Interviewer: A methionine begins the target chain, at one end of a site made of loops. The protein is a pentapeptide repeat protein from Dulcicalothrix desertica, and its partner is a 76-residue helical minibinder.

Target: MQNADLEDANLQGANLSQANLQQADLEKANLQGANLQRANLINANLEKANLQSANLQQANMQRADLEDTNLTGANISGANLQGADFEDTIMPDGTVRRR

Starting binder: DDYEQSKEILLQVIKNFAKKNGLSKKDEDKFLAFGMKQFDALSKDIKDDEKLLSAFISFIKVFQDEMKKFLKKKRQ

How do they meet?

Designer: Through the binder's first and third helices. Every structure and outcome here is a computed prediction, with no assay behind it.

Interviewer: True or false: with Gln5→Glu/Gln12→Leu/Ser58→Ile, the binder is predicted to bind less well than at the start.

Designer: True, far less well, with no reliable pose. The original Gln5 and Gln12 hydrogen-bond to the backbone of target Gln12 and Asn10 respectively, while Ser58 grazes target Met1. Leucine's side chain cannot hydrogen-bond, which may contribute.

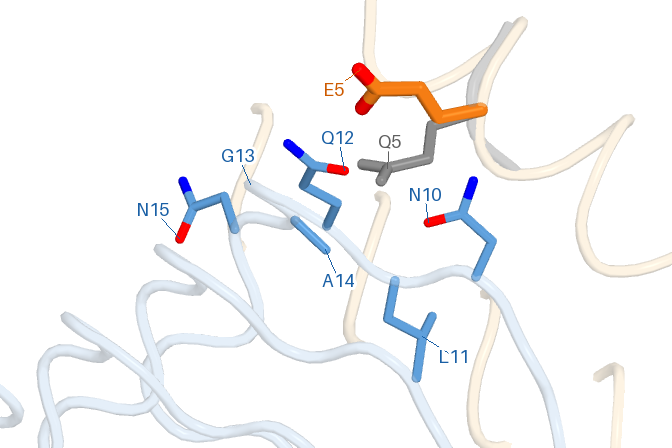
Gln5→Glu on the starting pose near target Asn10 to Asn15, with the old side chain gray, the new orange and the target blue. These views use one predicted model apiece and draw its polar contacts as dashes; some don't hold up in repeat predictions, and the text doesn't count them.

Interviewer: If we introduce Gln12→Lys/Glu50→Ser/Lys68→Ala, should we expect improvement?

Designer: Yes, a large predicted gain, making this the current lead. Lys12 trades a backbone hydrogen bond for a salt bridge with target Asp8, also resting against Ala9. Ser50's backbone bonds to target Asn15, which glutamate only brushed, and Ala68 grazes target Gln2. Binder Asn16 gains a bond to target Asp5, while binder Lys20 loses its bridge to target Glu7. A positive charge plausibly suits this acidic stretch, but the replacements share the credit.

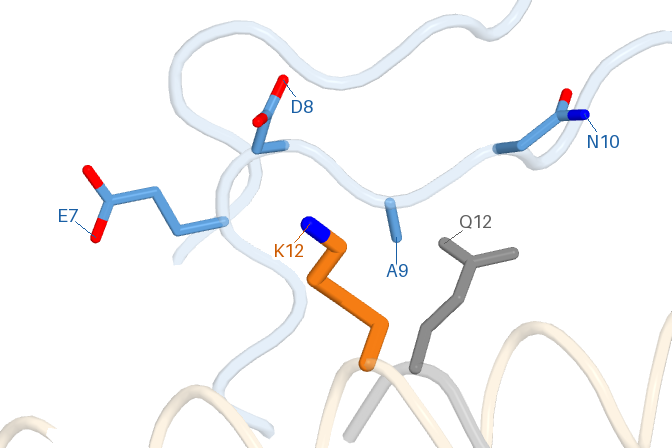
Gln12→Lys beside target Glu7, Asp8, Ala9 and Asn10.

Interviewer: Predict the consequence of Asp2→Val/Lys7→Ser/Leu53→Met/Asp65→Pro for target engagement.

Designer: Probably much weaker engagement. The pose shifts, position 53 leaves target Ala14, and Ser50 loses its bond. Positions 2 and 7 make no lasting contact either way. Asp65 only skims target Met1 and Gln2, but proline there could distort the third helix.

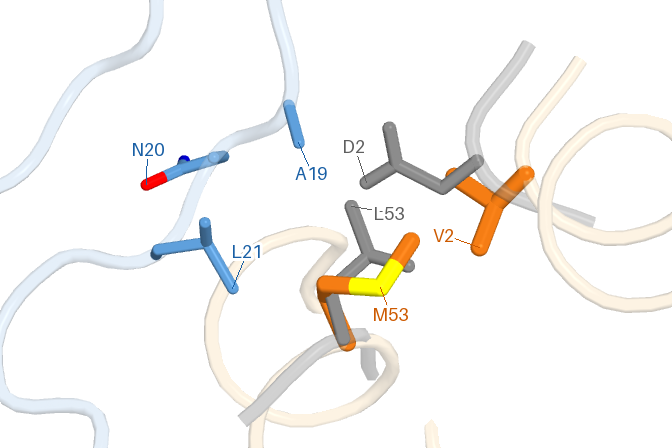
Leu53→Met and Asp2→Val, with the old binder on the new pose, and target Ala19, Asn20 and Leu21.

Interviewer: True or false: Leu53→Lys/Gln64→Ser lowers predicted binding.

Designer: True, sharply, and no dependable pose emerges. In the lead, Leu53 lies against target Ala14, and Gln64 hydrogen-bonds to target Gln2 and the backbone of Asn3 and Asp5. Lysine brings charge to a nonpolar contact, and serine is probably too short for that network.

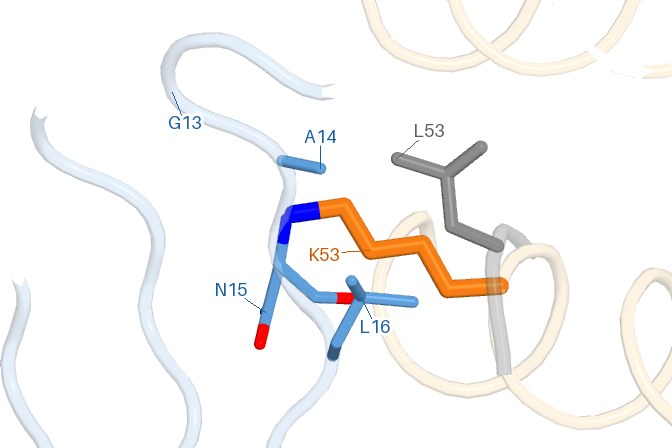
Leu53→Lys on the lead's pose, near target Gly13 to Leu16.

Interviewer: Would Asn16→Thr/Leu53→Tyr/Lys61→Asn be expected to help?

Designer: No, expect a steep decline, with no settled placement. Asn16 bonds to target Asp5 and the Glu7 backbone, while Lys61 lies along target Met1 and Ala4 and bonds to the Asn20 backbone. Their replacements may lack the reach, and tyrosine may crowd target Ala14.

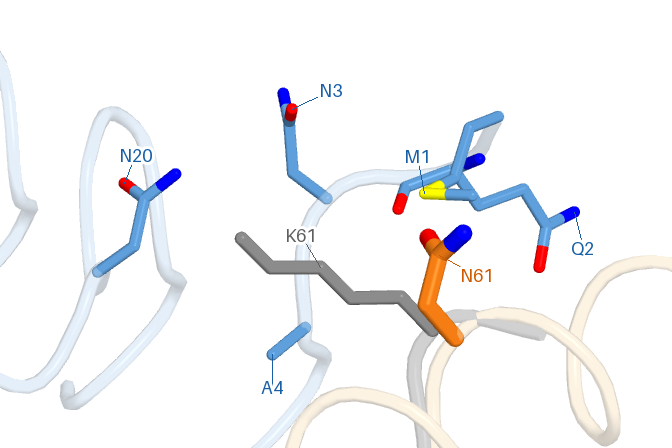
Lys61→Asn on the lead's pose, near target Met1 to Ala4 and Asn20.

Interviewer: What is the forecast for Leu53→Met/Gln64→Met?

Designer: Probably far weaker engagement, without a trustworthy pose. Methionine keeps position 53 nonpolar, but at 64 it lacks the amide that bonds to the target's first residues, my likelier suspect.

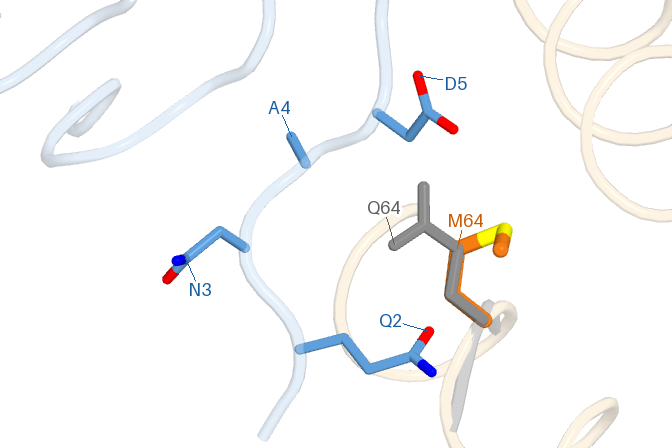
Gln64→Met on the lead's pose, near target Gln2 to Asp5.

Interviewer: True or false: Glu8→Asn/Asn16→Asp should bind less well than the current lead.

Designer: True, far less well in the prediction, with its placement unresolved. Binder Glu8 hydrogen-bonds to target Asn10, which asparagine may not reach. Aspartate at 16 loses a hydrogen-bond donor and would presumably be repelled by target Asp5.

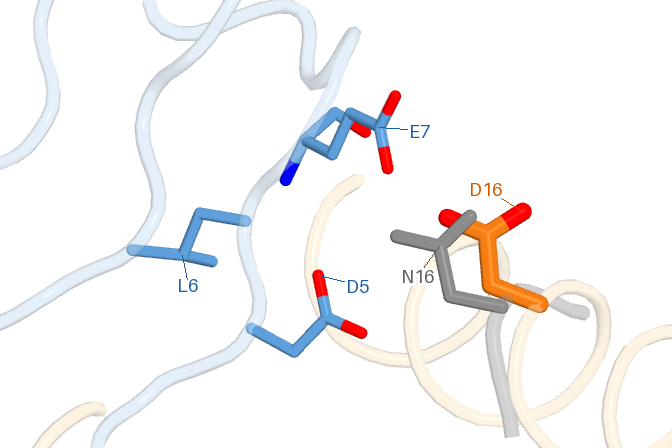
Asn16→Asp on the lead's pose, near target Asp5, Leu6 and Glu7.

Interviewer: Should we expect improvement from Ile9→Val/Leu53→Met?

Designer: Yes, improvement is predicted, and this becomes the current lead. Met53 keeps leucine's contact with target Ala14, whereas Val9 exchanges isoleucine's packing against target Leu11 for light touches on Leu6, Ala9, Asn10 and Leu11. These contacts don't explain the gain, but Met53 can evidently be accommodated, suggesting that its companions caused the earlier declines.

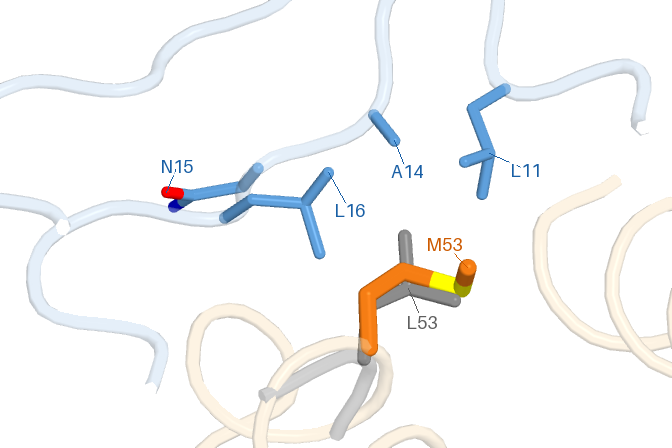
Leu53→Met beside target Leu11, Ala14, Asn15 and Leu16.

Interviewer: Predict the effect of Asp1→Ser/Phe34→Leu/Met36→Leu/Asp40→Ala.

Designer: Probably stronger engagement, so this variant is now the current lead. Position 1 is in a loop and the rest are in the second helix, none holding a target contact before or after. Perhaps the fold benefits, or shedding two negative charges suits an acidic target.

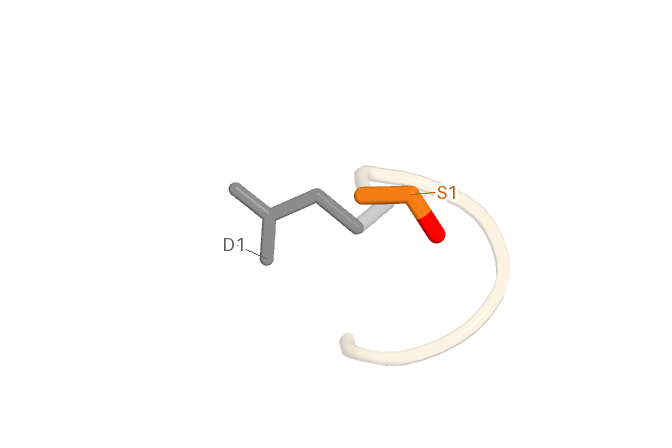
Asp1→Ser, with no target residue close enough to draw.

Interviewer: True or false: Lys12→Arg/Asn16→His/Ser54→His/Ala68→Asp weakens predicted binding.

Designer: True, greatly, leaving no credible pose. Arginine keeps the charge facing target Asp8, but histidine may fit poorly at Asn16's bonding site, or where little Ser54 skims target Asn15. Asp68 adds a negative charge near target Gln2. No single cause can be separated.

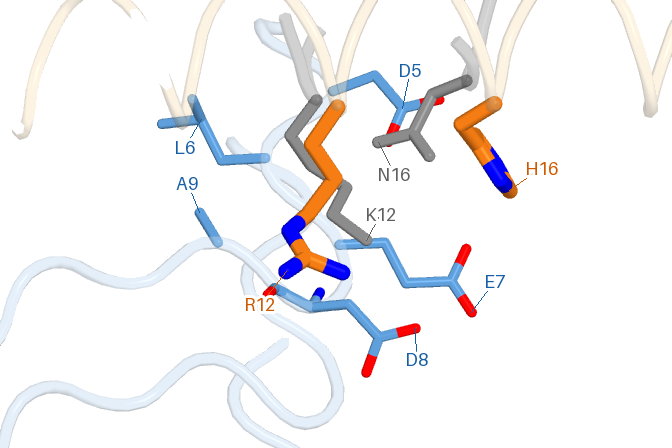
Lys12→Arg and Asn16→His near target Asp5 to Ala9.

Interviewer: If we introduce Lys19→Arg/Lys61→Ile, should the binder improve?

Designer: No, expect no meaningful change, and the lead stays. Arg19, at a previously unengaged position, forms a salt bridge with target Glu7, as does binder Lys20. Ile61 still covers target Met1 and Ala4 but loses the Asn20 backbone bond. Gains and losses may cancel.

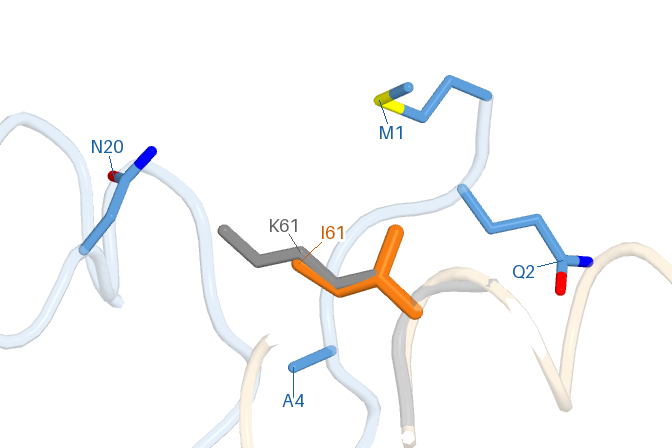
Lys61→Ile beside target Met1, Gln2, Ala4 and Asn20.

Interviewer: What do you predict for Lys12→His/Asn16→Lys/Gln64→Lys?

Designer: Probably much weaker engagement. Lys16 forms salt bridges with target Asp5 and Glu7, and Lys64 with Asp5. Yet His12 gives up the bridge to target Asp8, and the hydrogen bonds of Asn16 and Gln64 disappear. Extra charge pairs apparently cannot make up for those losses.

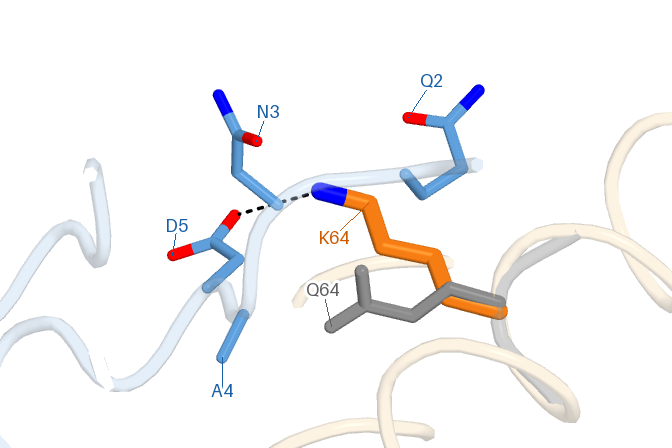
Gln64→Lys beside target Gln2 to Asp5.

Interviewer: True or false: Asn16→Tyr/Lys20→Tyr/Ser50→Tyr should reduce binding.

Designer: True, a large drop is predicted, with no convincing pose. Binder Asn16 and Lys20 both engage target Asp5, and Ser50's backbone bonds to target Asn15. The rings remove a salt bridge and may be too bulky for these close approaches.

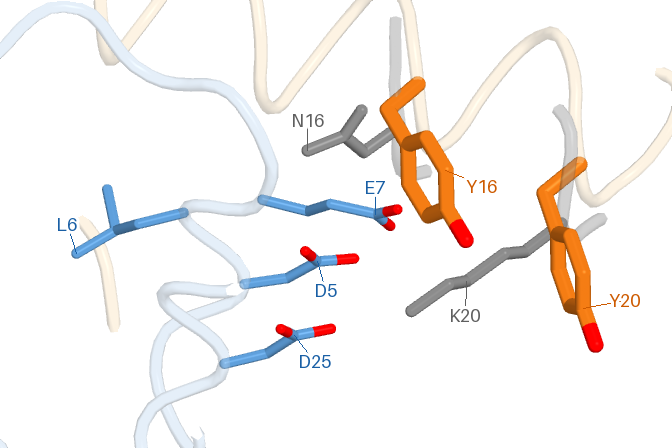
Asn16→Tyr and Lys20→Tyr on the lead's pose, near target Asp5, Leu6, Glu7 and Asp25.

Interviewer: Should we expect a gain from Glu8→Thr/Ser50→Thr/Ile60→Met/Gln64→Arg?

Designer: No, expect a major decline and an undetermined pose. All four positions contact the target in the lead: Glu8 at Asn10, Ser50 at Asn15, Ile60 at Ala4, and Gln64 at Gln2, Asn3 and Asp5. Threonine may fall short at 8, and arginine cannot accept hydrogen bonds as glutamine does.

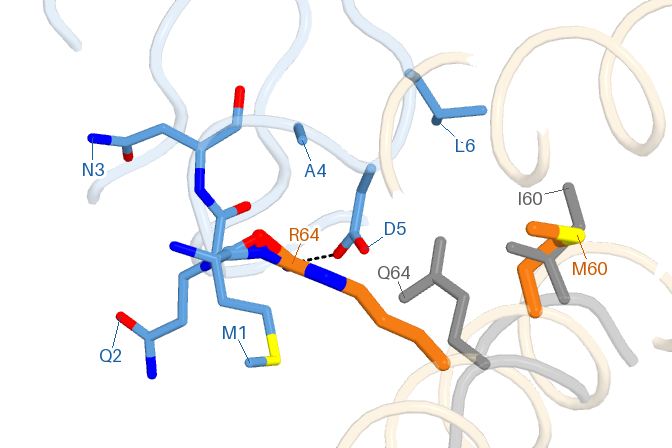
Gln64→Arg and Ile60→Met near target Met1 to Leu6.

Interviewer: Predict the consequence of Lys61→Gln/Gln64→Lys.

Designer: Probably far weaker engagement. Gln61 keeps target Ala4 and the Asn20 bond but loses Met1. Lys64 retains the bond to the target's Asn3 backbone but drops those to Gln2 and Asp5. A partial copy of these contacts seems insufficient.

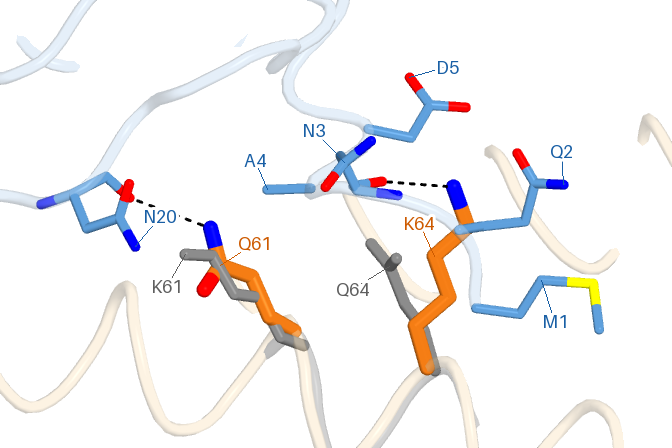
Lys61→Gln and Gln64→Lys beside target Met1 to Asp5 and Asn20.

Interviewer: True or false: Asp48→Asn/Lys61→Ile is predicted to bind less well than the current lead.

Designer: True, it is expected to be weaker. Loop position 48 has no stable target contact either way. Ile61 keeps target Ala4 but loses Met1 and the Asn20 bond, this time without Arg19's possibly compensating bridge.

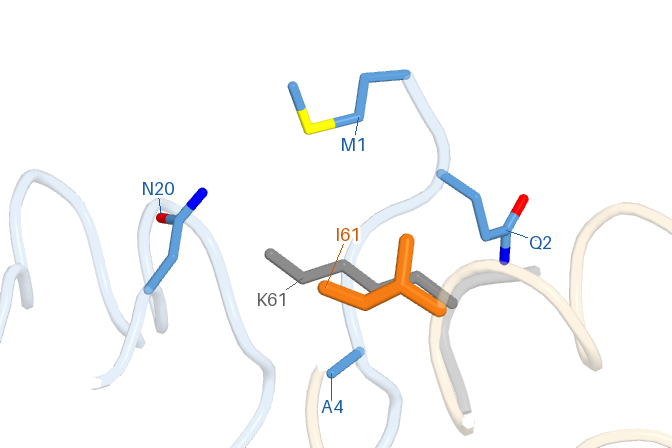
Lys61→Ile near target Met1, Gln2, Ala4 and Asn20.

Interviewer: Which design comes out best?

Designer: The one combining Gln12→Lys/Glu50→Ser/Lys68→Ala, Ile9→Val/Leu53→Met and Asp1→Ser/Phe34→Leu/Met36→Leu/Asp40→Ala. It is predicted to bind far better than the start, with a confidently modelled interface.

Its sequence: SDYEQSKEVLLKVIKNFAKKNGLSKKDEDKFLALGLKQFAALSKDIKDDSKLMSAFISFIKVFQDEMAKFLKKKRQ

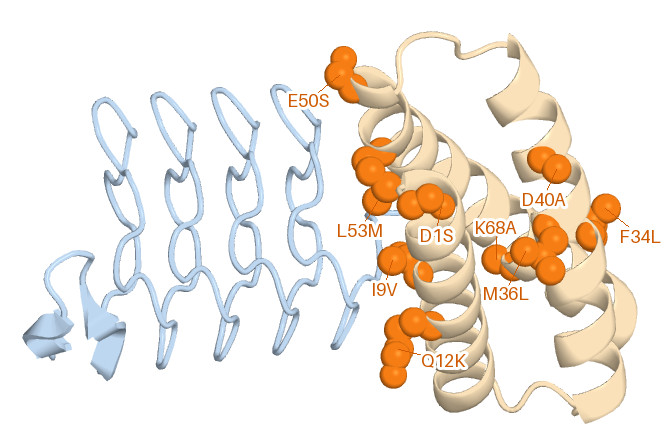
The final complex, target pale blue and binder pale orange, with side chains that differ from the start as orange spheres.

Interviewer: What does this target want from a binder?

Designer: On the first helix, the predictions favor Gln5 and Glu8 hydrogen-bonding around target Asn10, Lys12 and Lys20 pairing with target Asp8 and Asp5, and the small amide of Asn16 between them. On the third, they favor a small residue at 50, nonpolar Met53, Ile57, Ile60 and Val62 against the target's alanines, leucines and Met1, a long Lys61 that both packs and hydrogen-bonds, and Gln64 bonding to the target's first residues.

Every variant replacing Asn16 or Gln64 is predicted to be far worse, though neither is ever changed alone. The predictions also argue, tentatively, against proline in the third helix, bulky rings at close contacts, a negative charge facing target Asp5, and trading fitted hydrogen bonds for extra salt bridges.